# Mutating a nanobody against a bacterial CENP-V/GFA domain protein

The target is a bacterial protein containing a CENP-V/GFA domain, and the binder is a nanobody (VHH).

Target sequence: MSAAEDQTARRTARCSCGGLTVTARGEPVQVNACSCLACQRMVGSAFSYTAFYSNDAVAIHGDHRSWREPREGGDGRWHERSFCPVCGSTVFVRLEYWPEMTGVSVGGFGDAAFPAPMGFYWTSSRHGWLETSGVEEHQAQ

Starting nanobody: QVQLVESGGGLVQAEGSLRLSCLVSGDYSDVFELGWYRQAPGKQREFVARIFGNGLIEYADSVRGRFTISKDNSKKTLYLQMGSLQPEDTAVYYCRLVSEGSYWGQGTQVTVSS

Predicted starting complex, target first:
């Protein structure tokens, strides 16, 4: 039985056209930015910005398609991005090694007040103009 | 390259206490989760307690109020203080670290006799 127990925050991320949405309950347990080349290719930008929630705090609505990207340097590791089949926006991701969690693309929330990343990963691939003041940096992972 | 070594398991009477330790060697700077999981014979491995990278702690309902998870980053050690132990807590306890992958220790046996 899963019922909402309280009035915790609810946020909804969506694709550009609105056909794919993800509603997340409460606060994310981890918020990351990553500049590894796989993440840059995944988002088509300088870094990914992802909020992780336990699966039972996430509700996915609408059609989506998924792609599994092998991780560099990992034996059979992958991440899986899920995107709207109509407009192409990636809205959520899964990590092979953390199957109990769903990552939500923070950009999909459309909320400039969303919490900052707790860490910025793979800064060795970071575009040189990008500054990460106030965020813990990790050169590789 | 991360290695996890659990210790502190053993035989204890019901209502007793144990403290488990997990020493992490290797990369420690990028931890998303440090946690304890357990597996009883014939059962699936189950979540016990974890600390997320942001410091948030979660407990399984079955251990809330009886177990306390903590860590000492200077010693790269995760702890599980287990109190009010019951025979149902008998299991192999595993330490887990999540970072660029998921890493597990070899486990330490906890046996609670009535």
């Amino acid at each position: 039985m899963s019922a909402a127990e309280d009035q915790t925050a609810r946020r909804t991320a969506r694709c550009s056209c609105g056909g794919l949405t993800v509603t997340a309950r409460g606060e994310p347990v981890q918020v990351n930015a990553c500049s590894c080349l796989a993440c840059q290719r995944m988002v088509g930008s300088a870094f990914s910005y992802t909020a992780f929630y336990s699966n039972d705090a996430v509700a996915i609505h609408g059609d989506h398609r998924s792609w599994r990207e092998p991780r560099e340097g990992g034996d059979g590791r992958w991440h899986e991005r899920s995107f709207c089949p109509v407009c192409g926006s990636t809205v959520f991701v899964r990590l092979e090694y953390w199957p109990e969690m769903t990552g939500v693309s923070v950009g999909g929330f459309g909320d400039a007040a969303f919490p900052a990343p707790m860490g910025f990963y793979w800064t060795s691939s970071r575009h040189g103009w990008l500054e990460t003041s106030g965020v813990e940096e990790h050169q590789a992972q | 390259q991360v290695q996890l070594v659990e210790s502190g398991g053993g035989l204890v009477q019901a209502e007793g206490s144990l403290r488990l330790s997990c020493l992490v060697s290797g990369d420690y700077s990028d931890v998303f989760e440090l946690g304890w999981y357990r597996q009883a014979p014939g059962k699936q491995r189950e979540f016990v307690a974890r600390i997320f990278g942001n410091g948030l702690i979660e407990y399984a309902d079955s251990v809330r109020g009886r177990f306390t998870i903590s860590k000492d980053n200077s010693k790269k050690t995760l702890y599980l203080q287990m109190g009010s132990l019951q025979p149902e807590d008998t299991a192999v306890y595993y330490c887990r670290l999540v970072s660029e992958g998921s890493y597990w220790g070899q486990g330490t046996q906890v046996t609670v006799s009535s």

The site spans strands carrying the target's V29, N32, M101 and Y121, and loops carrying its R71, R77, Y97, W98, E100, W122 and Q141. Numbering is sequential along each chain rather than following an antibody scheme.

Every structure and change in binding here is predicted, not measured. Each step mutates the working design, the best nanobody so far.

## Step 1: V98I

Problem: How does predicted binding shift with V98I?

Solution: It shifts downward, so valine stays. In CDR3, both side chains rest against the target's Y97 and W98. The contacts don't explain the loss, though isoleucine's extra carbon may crowd a snug fit.

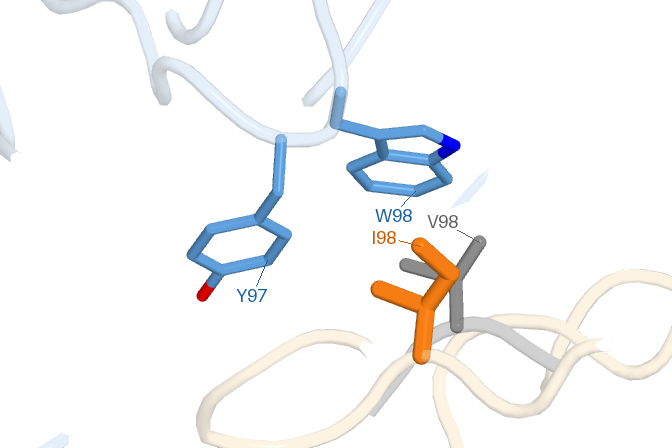
V98I beside the target's Y97 and W98, with the old side chain gray, the new one orange and target residues blue. In every panel, a dashed line is a polar contact in that particular model; some don't hold up in repeat predictions, and the text doesn't count them.

## Step 2: R96E and E100Y

Problem: Would swapping in R96E and E100Y improve our hit?

Solution: No, it is a large predicted setback, and both are dropped. In CDR3, R96 hydrogen-bonds to the target's Y97 backbone and forms a salt bridge with the target's E100, while the binder's own E100 lies against target Q141. The variant cannot be placed reliably. Glutamate at 96 could repel the former salt-bridge partner, but neither mutation is isolated.

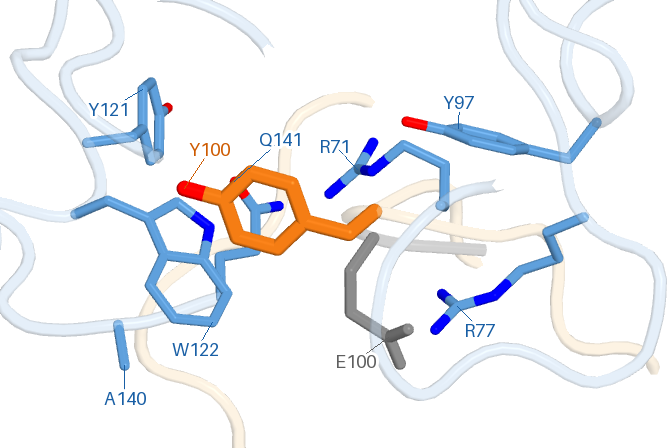
E100Y, laid onto the earlier pose, near the target's R71, Y97, W122 and Q141.

## Step 3: G101N

Problem: Is G101N an affinity-maturing change?

Solution: Yes, predicted affinity rises, and N101 joins the working design. The CDR3 glycine only grazes the target's R77 and Y97, whereas asparagine settles against R77. A neutral, polar amide plausibly suits that exposed charge.

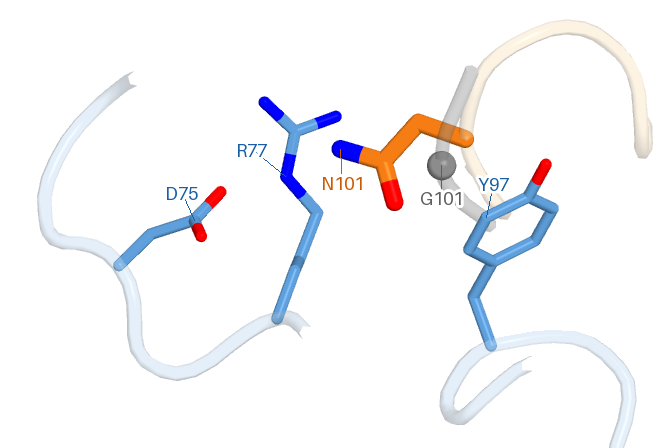
G101N with the target's D75, R77 and Y97.

## Step 4: V98L and S102N

Problem: Do V98L and S102N bring a gain in affinity?

Solution: No, predicted affinity falls sharply, and neither is kept. The binder's V98 and S102 both lean on target Y97, with V98 also reaching W98. The variant has no dependable pose. Crowding at 98 would fit step 1, but S102N could contribute too.

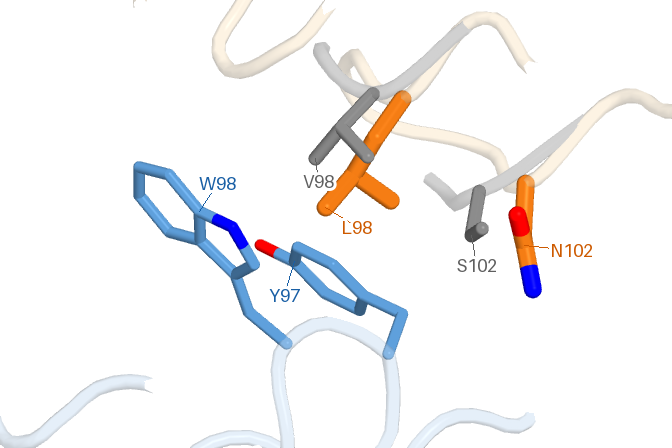
V98L and S102N with the target's Y97 and W98.

## Step 5: S102D

Problem: What does S102D do to binding?

Solution: Predicted binding weakens, so serine stays. Aspartate keeps the contact with target Y97 and adds a salt bridge to R77, while the binder's N54 gains a hydrogen bond to the target's V29 backbone. However, the binder's N101 loses R77. The new bonds may not repay that rearrangement and the cost of stripping water from a charge.

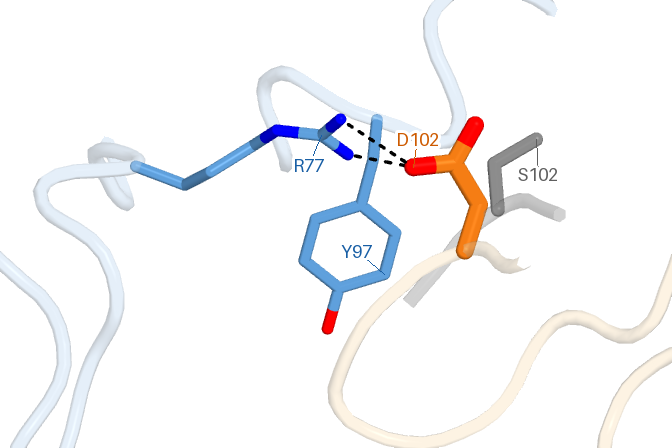
S102D with the target's R77 and Y97.

## Step 6: F32L and R96Y

Problem: Would F32L with R96Y be a step backward?

Solution: Yes, predicted binding worsens greatly, and both are discarded. F32, in CDR1, nestles among the target's Q30, N32, W98 and Y121. Leucine offers less surface there, and tyrosine cannot reproduce R96's salt bridge to target E100. Either could explain why no convincing complex emerges.

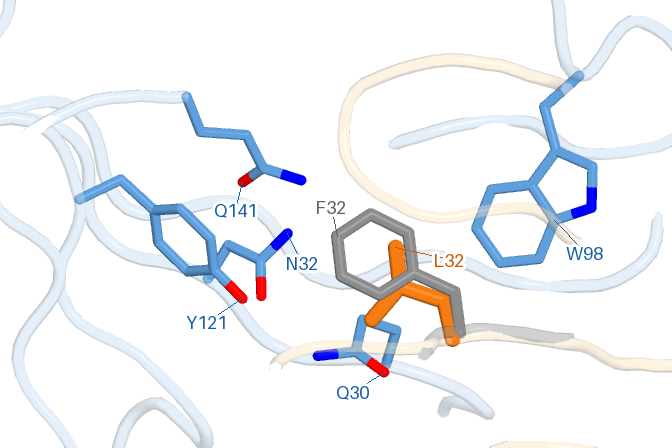
F32L, laid onto the earlier pose, among the target's Q30, N32, W98 and Y121.

## Step 7: F32W and E100Y

Problem: Which way, if any, do F32W and E100Y move binding?

Solution: Predicted binding moves upward, and both enter the working design. Tryptophan keeps phenylalanine's neighbors, reaches target Y97 and hydrogen-bonds to Y121, as its larger ring and NH group allow.

Tyrosine retains glutamate's Q141 contact and backbone bond to target R71. It adds packing against R71 and W122, and hydrogen bonds with the target's E72 backbone, Y97 and W122. The binder's N101 loses R77. Both rings broaden the interface, so neither gets sole credit.

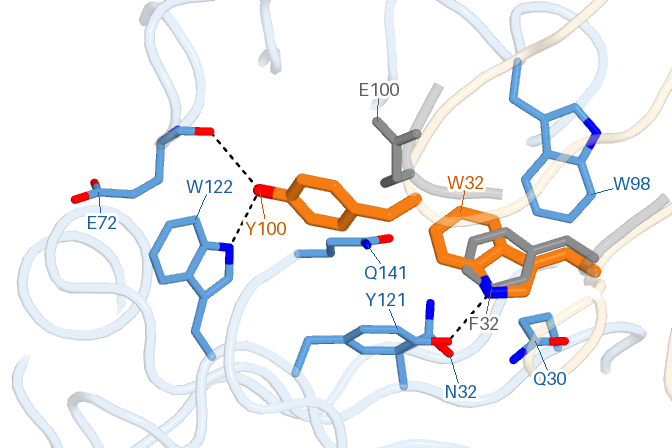
F32W and E100Y with the target's Q30, N32, E72, W98, Y121 and W122.

## Step 8: W32G and L56Y

Problem: Would a variant with W32G and L56Y improve our hit?

Solution: No, the predicted setback is large, and the working design stands. Glycine removes the ring lodged against the target's Y97, W98 and Y121, whereas L56, in CDR2, only brushes target V29. With no trustworthy pose to inspect, the missing tryptophan is the likelier, but unproven, cause.

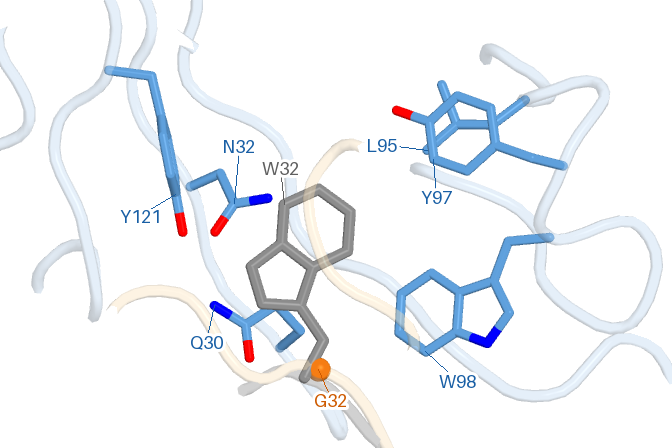
W32G, laid onto the earlier pose, among the target's N32, Y97, W98 and Y121.

## Step 9: E58Q and Y100E

Problem: Do E58Q and Y100E mature affinity?

Solution: No, predicted affinity stays about flat, and neither is adopted. In CDR2, glutamine preserves E58's hydrogen bond to target S54. Glutamate at 100 gives up tyrosine's side-chain contacts and rests on target Y121, but keeps the backbone bonds to R71 and Y97. The tyrosine ring therefore looks dispensable, unless E58Q compensates.

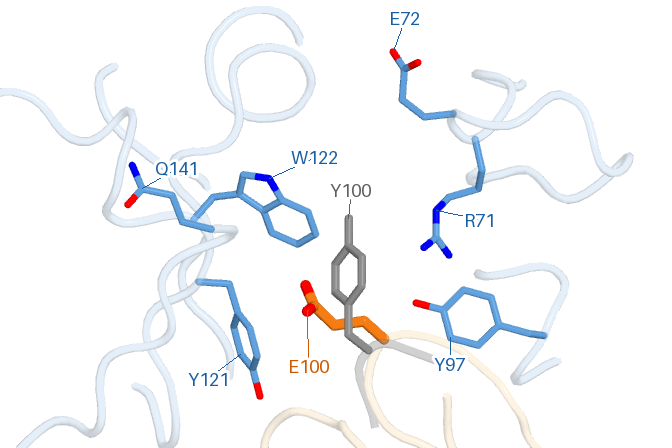
Y100E with the target's R71, E72, Y97, Y121 and W122.

## Step 10: R96H and Y100F

Problem: Is R96H with Y100F a gain-of-affinity pair?

Solution: No, predicted affinity is essentially unchanged, so R96 and Y100 stay. Histidine loses the salt bridge to target E100 and only skims Y97. Phenylalanine keeps the backbone bonds but loses target E72 and W122, while the binder's R50 gains contact with target M101. R96's salt bridge appears not to be essential here.

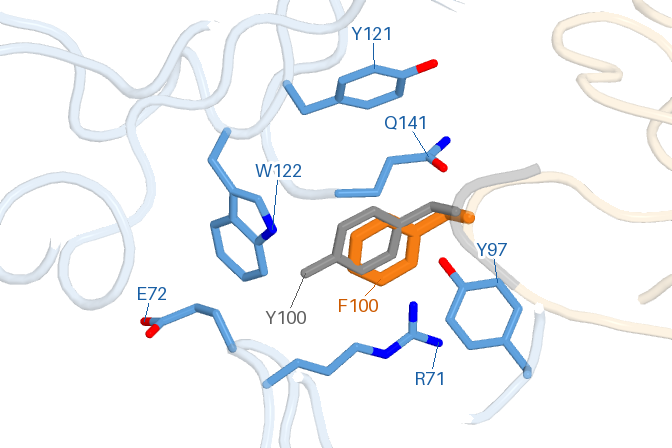
Y100F with the target's R71, E72, Y97, W122 and Q141.

## Step 11: S102G

Problem: What consequence does S102G have for binding?

Solution: Little to none is predicted, and serine remains. Glycine trades serine's packing against target Y97 for faint contact with Y97 and D75. The binder's Y100 leaves target R71 and meets C34. The serine side chain seems to contribute little.

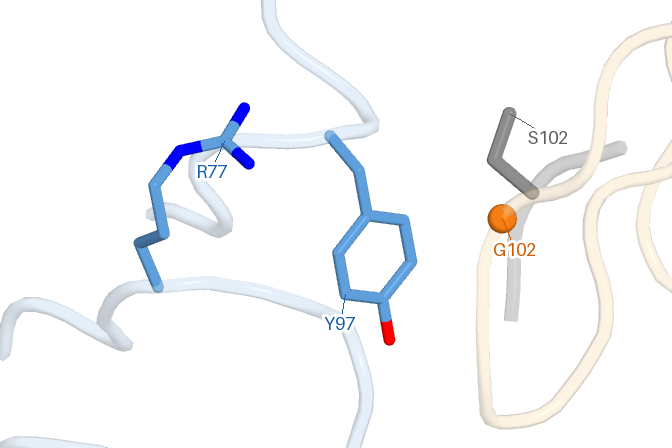
S102G with the target's R77 and Y97.

## Step 12: D30F and Y100P

Problem: Would D30F with Y100P set this binder back?

Solution: No, the prediction is closer to standing still, and neither is carried forward. In CDR1, phenylalanine keeps D30's packing against the target's Y121 and H138 but cannot make its hydrogen bond to Y121. Proline sheds most of tyrosine's contacts, yet holds the backbone bond to target R71 and lies against Y121 and Q141. Position 100 again looks forgiving.

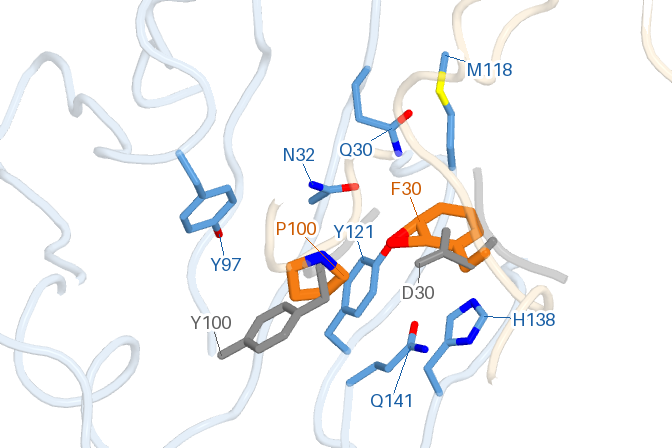
D30F and Y100P with the target's Y97, Y121, H138 and Q141.

## Step 13: R50I

Problem: How does binding respond to R50I?

Solution: Predicted binding drops steeply, so arginine stays. This CDR2 residue has only marginal contact with the target's E100 and M101 in the working design, too little to explain why the variant finds no reliable pose. R50 does form a salt bridge with target E100 in the starting design, so its charge may matter, or it may support the binder's own loops.

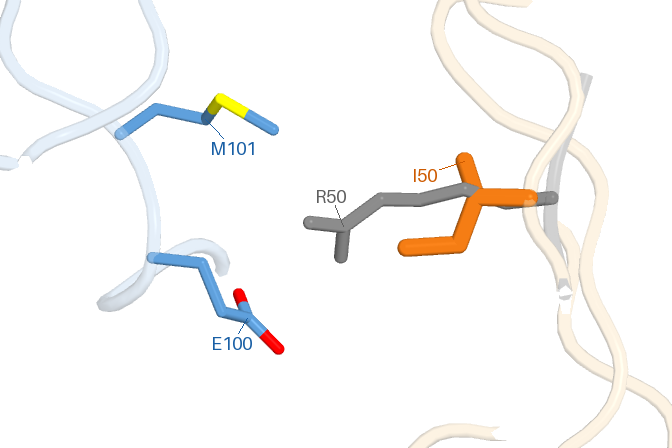
R50I, laid onto the earlier pose, with the target's E100 and M101.

## Step 14: D30P and L56F

Problem: Would switching to D30P and L56F improve our hit?

Solution: No, it is a predicted setback, and both are dropped. Proline packs against the target's Y121, H138 and E136 without D30's hydrogen bond, and F56 loses leucine's light touch on target V29. D30F also lacks that bond without an overall penalty, so a stiffened CDR1 or the bulkier residue at 56 may matter more.

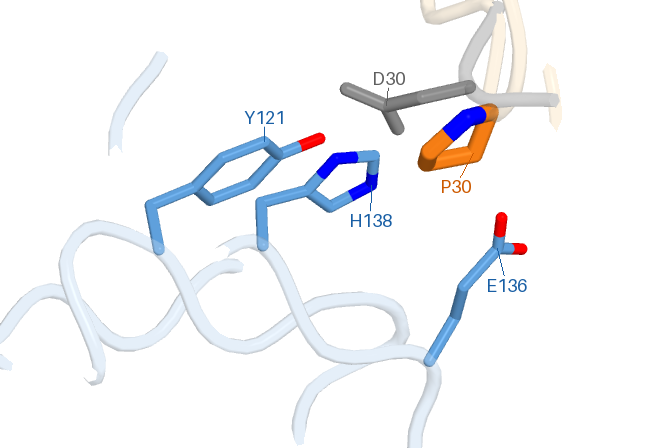
D30P with the target's Y121, E136 and H138.

## Step 15: Y100F and S102I

Problem: Would Y100F with S102I count as affinity maturation?

Solution: No, predicted affinity holds roughly level, and neither is kept. Phenylalanine loses tyrosine's side-chain hydrogen bonds but adds packing against the target's G73 and Y121. Isoleucine sits on target Y97, as serine does. The binder's S99 gains a backbone bond to Y97 while R96 loses its bond there. These exchanges may cancel.

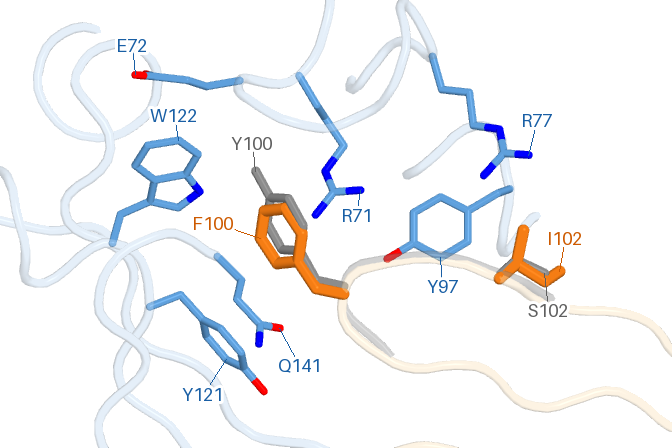
Y100F and S102I with the target's R71, Y97, Y121 and W122.

## Step 16: Y100T and S102M

Problem: Do Y100T and S102M add affinity?

Solution: No, predicted affinity is much the same, so the working design stands. Threonine loses target W122 and E72 but keeps the backbone bonds, touches Y121 and hydrogen-bonds to Q141. Methionine takes serine's place against target Y97, and the binder's R96 loses its bond to that residue. Extra hydrophobic bulk at 102 again brings no evident benefit.

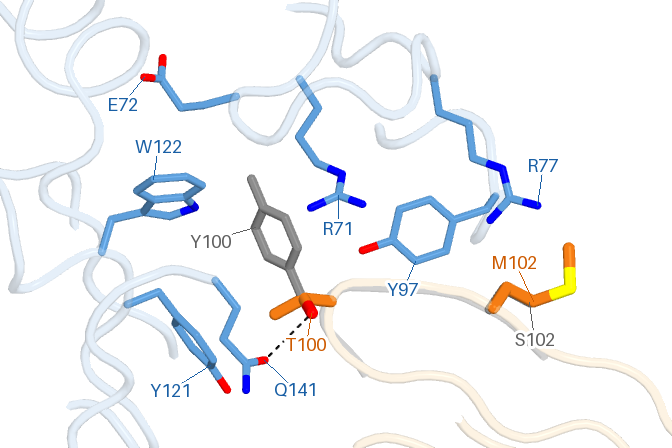
Y100T and S102M with the target's R71, Y97, Y121 and Q141.

## Step 17: D30N and Y100F

Problem: What do D30N and Y100F do to binding?

Solution: Predicted binding strengthens, and both are kept. Asparagine preserves D30's hydrogen bond and packing with target Y121 but leaves H138. Phenylalanine retains the backbone bond to target R71 and rests on Y121, W122 and Q141, without tyrosine's other hydrogen bonds. The binder's W32 stops packing against Y121.

The contacts don't explain the gain. Y100F appears in two level steps, which hints that removing the charge at 30 helps, but D30N is never tested alone.

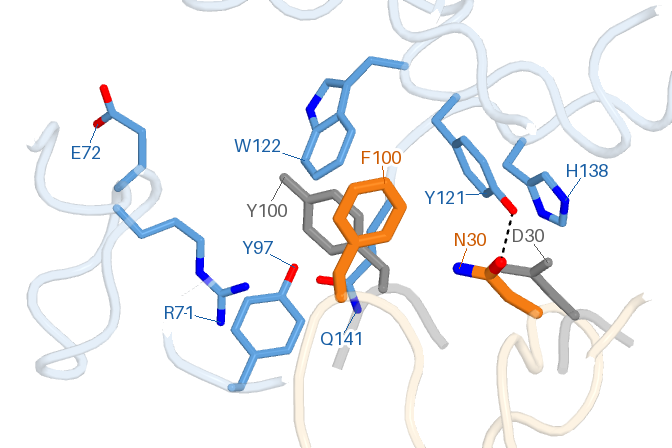
D30N and Y100F with the target's R71, Y121, W122, H138 and Q141.

## What this target wants from a binder

The best design carries D30N, F32W, E100F and G101N relative to the start. It is predicted to bind far better, with a confidently modelled interface.

Final nanobody: QVQLVESGGGLVQAEGSLRLSCLVSGDYSNVWELGWYRQAPGKQREFVARIFGNGLIEYADSVRGRFTISKDNSKKTLYLQMGSLQPEDTAVYYCRLVSFNSYWGQGTQVTVSS

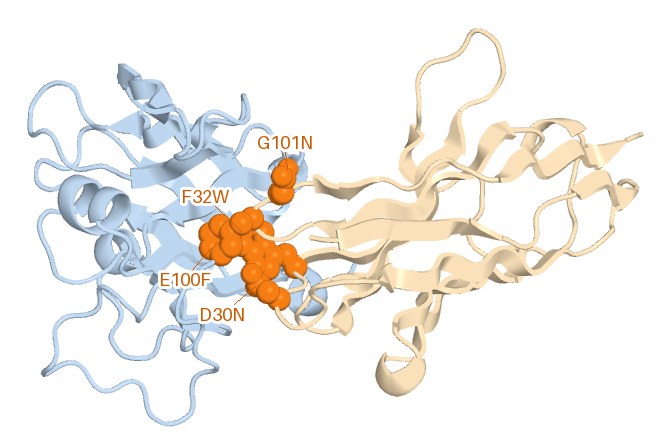
The final complex, with the target pale blue, the binder pale orange and side chains that differ from the start as orange spheres.

The predictions favor covering the target's aromatic Y97, W98 and Y121. A large ring suits binder position 32, with tryptophan in the best design. Valine suits 98, and the unmutated F52 covers the target's V29, W98 and M101.

Around that core, they favor arginine at binder position 50, which joins R96 in salt-bridging the target's E100 in the final model. Neutral amides suit 30 and 101, where they hydrogen-bond to the target's Y121 and R77. Position 100 accepts varied side chains, its backbone usually bonding to target R71, and 102 tolerates glycine, isoleucine or methionine.

The predictions argue against isoleucine at 50 or 98 and aspartate at 102. Paired mutations also cast doubt on smaller residues at 32, glutamate or tyrosine at 96, leucine at 98, asparagine at 102, proline at 30 and aromatics at 56, though none of these is tested alone.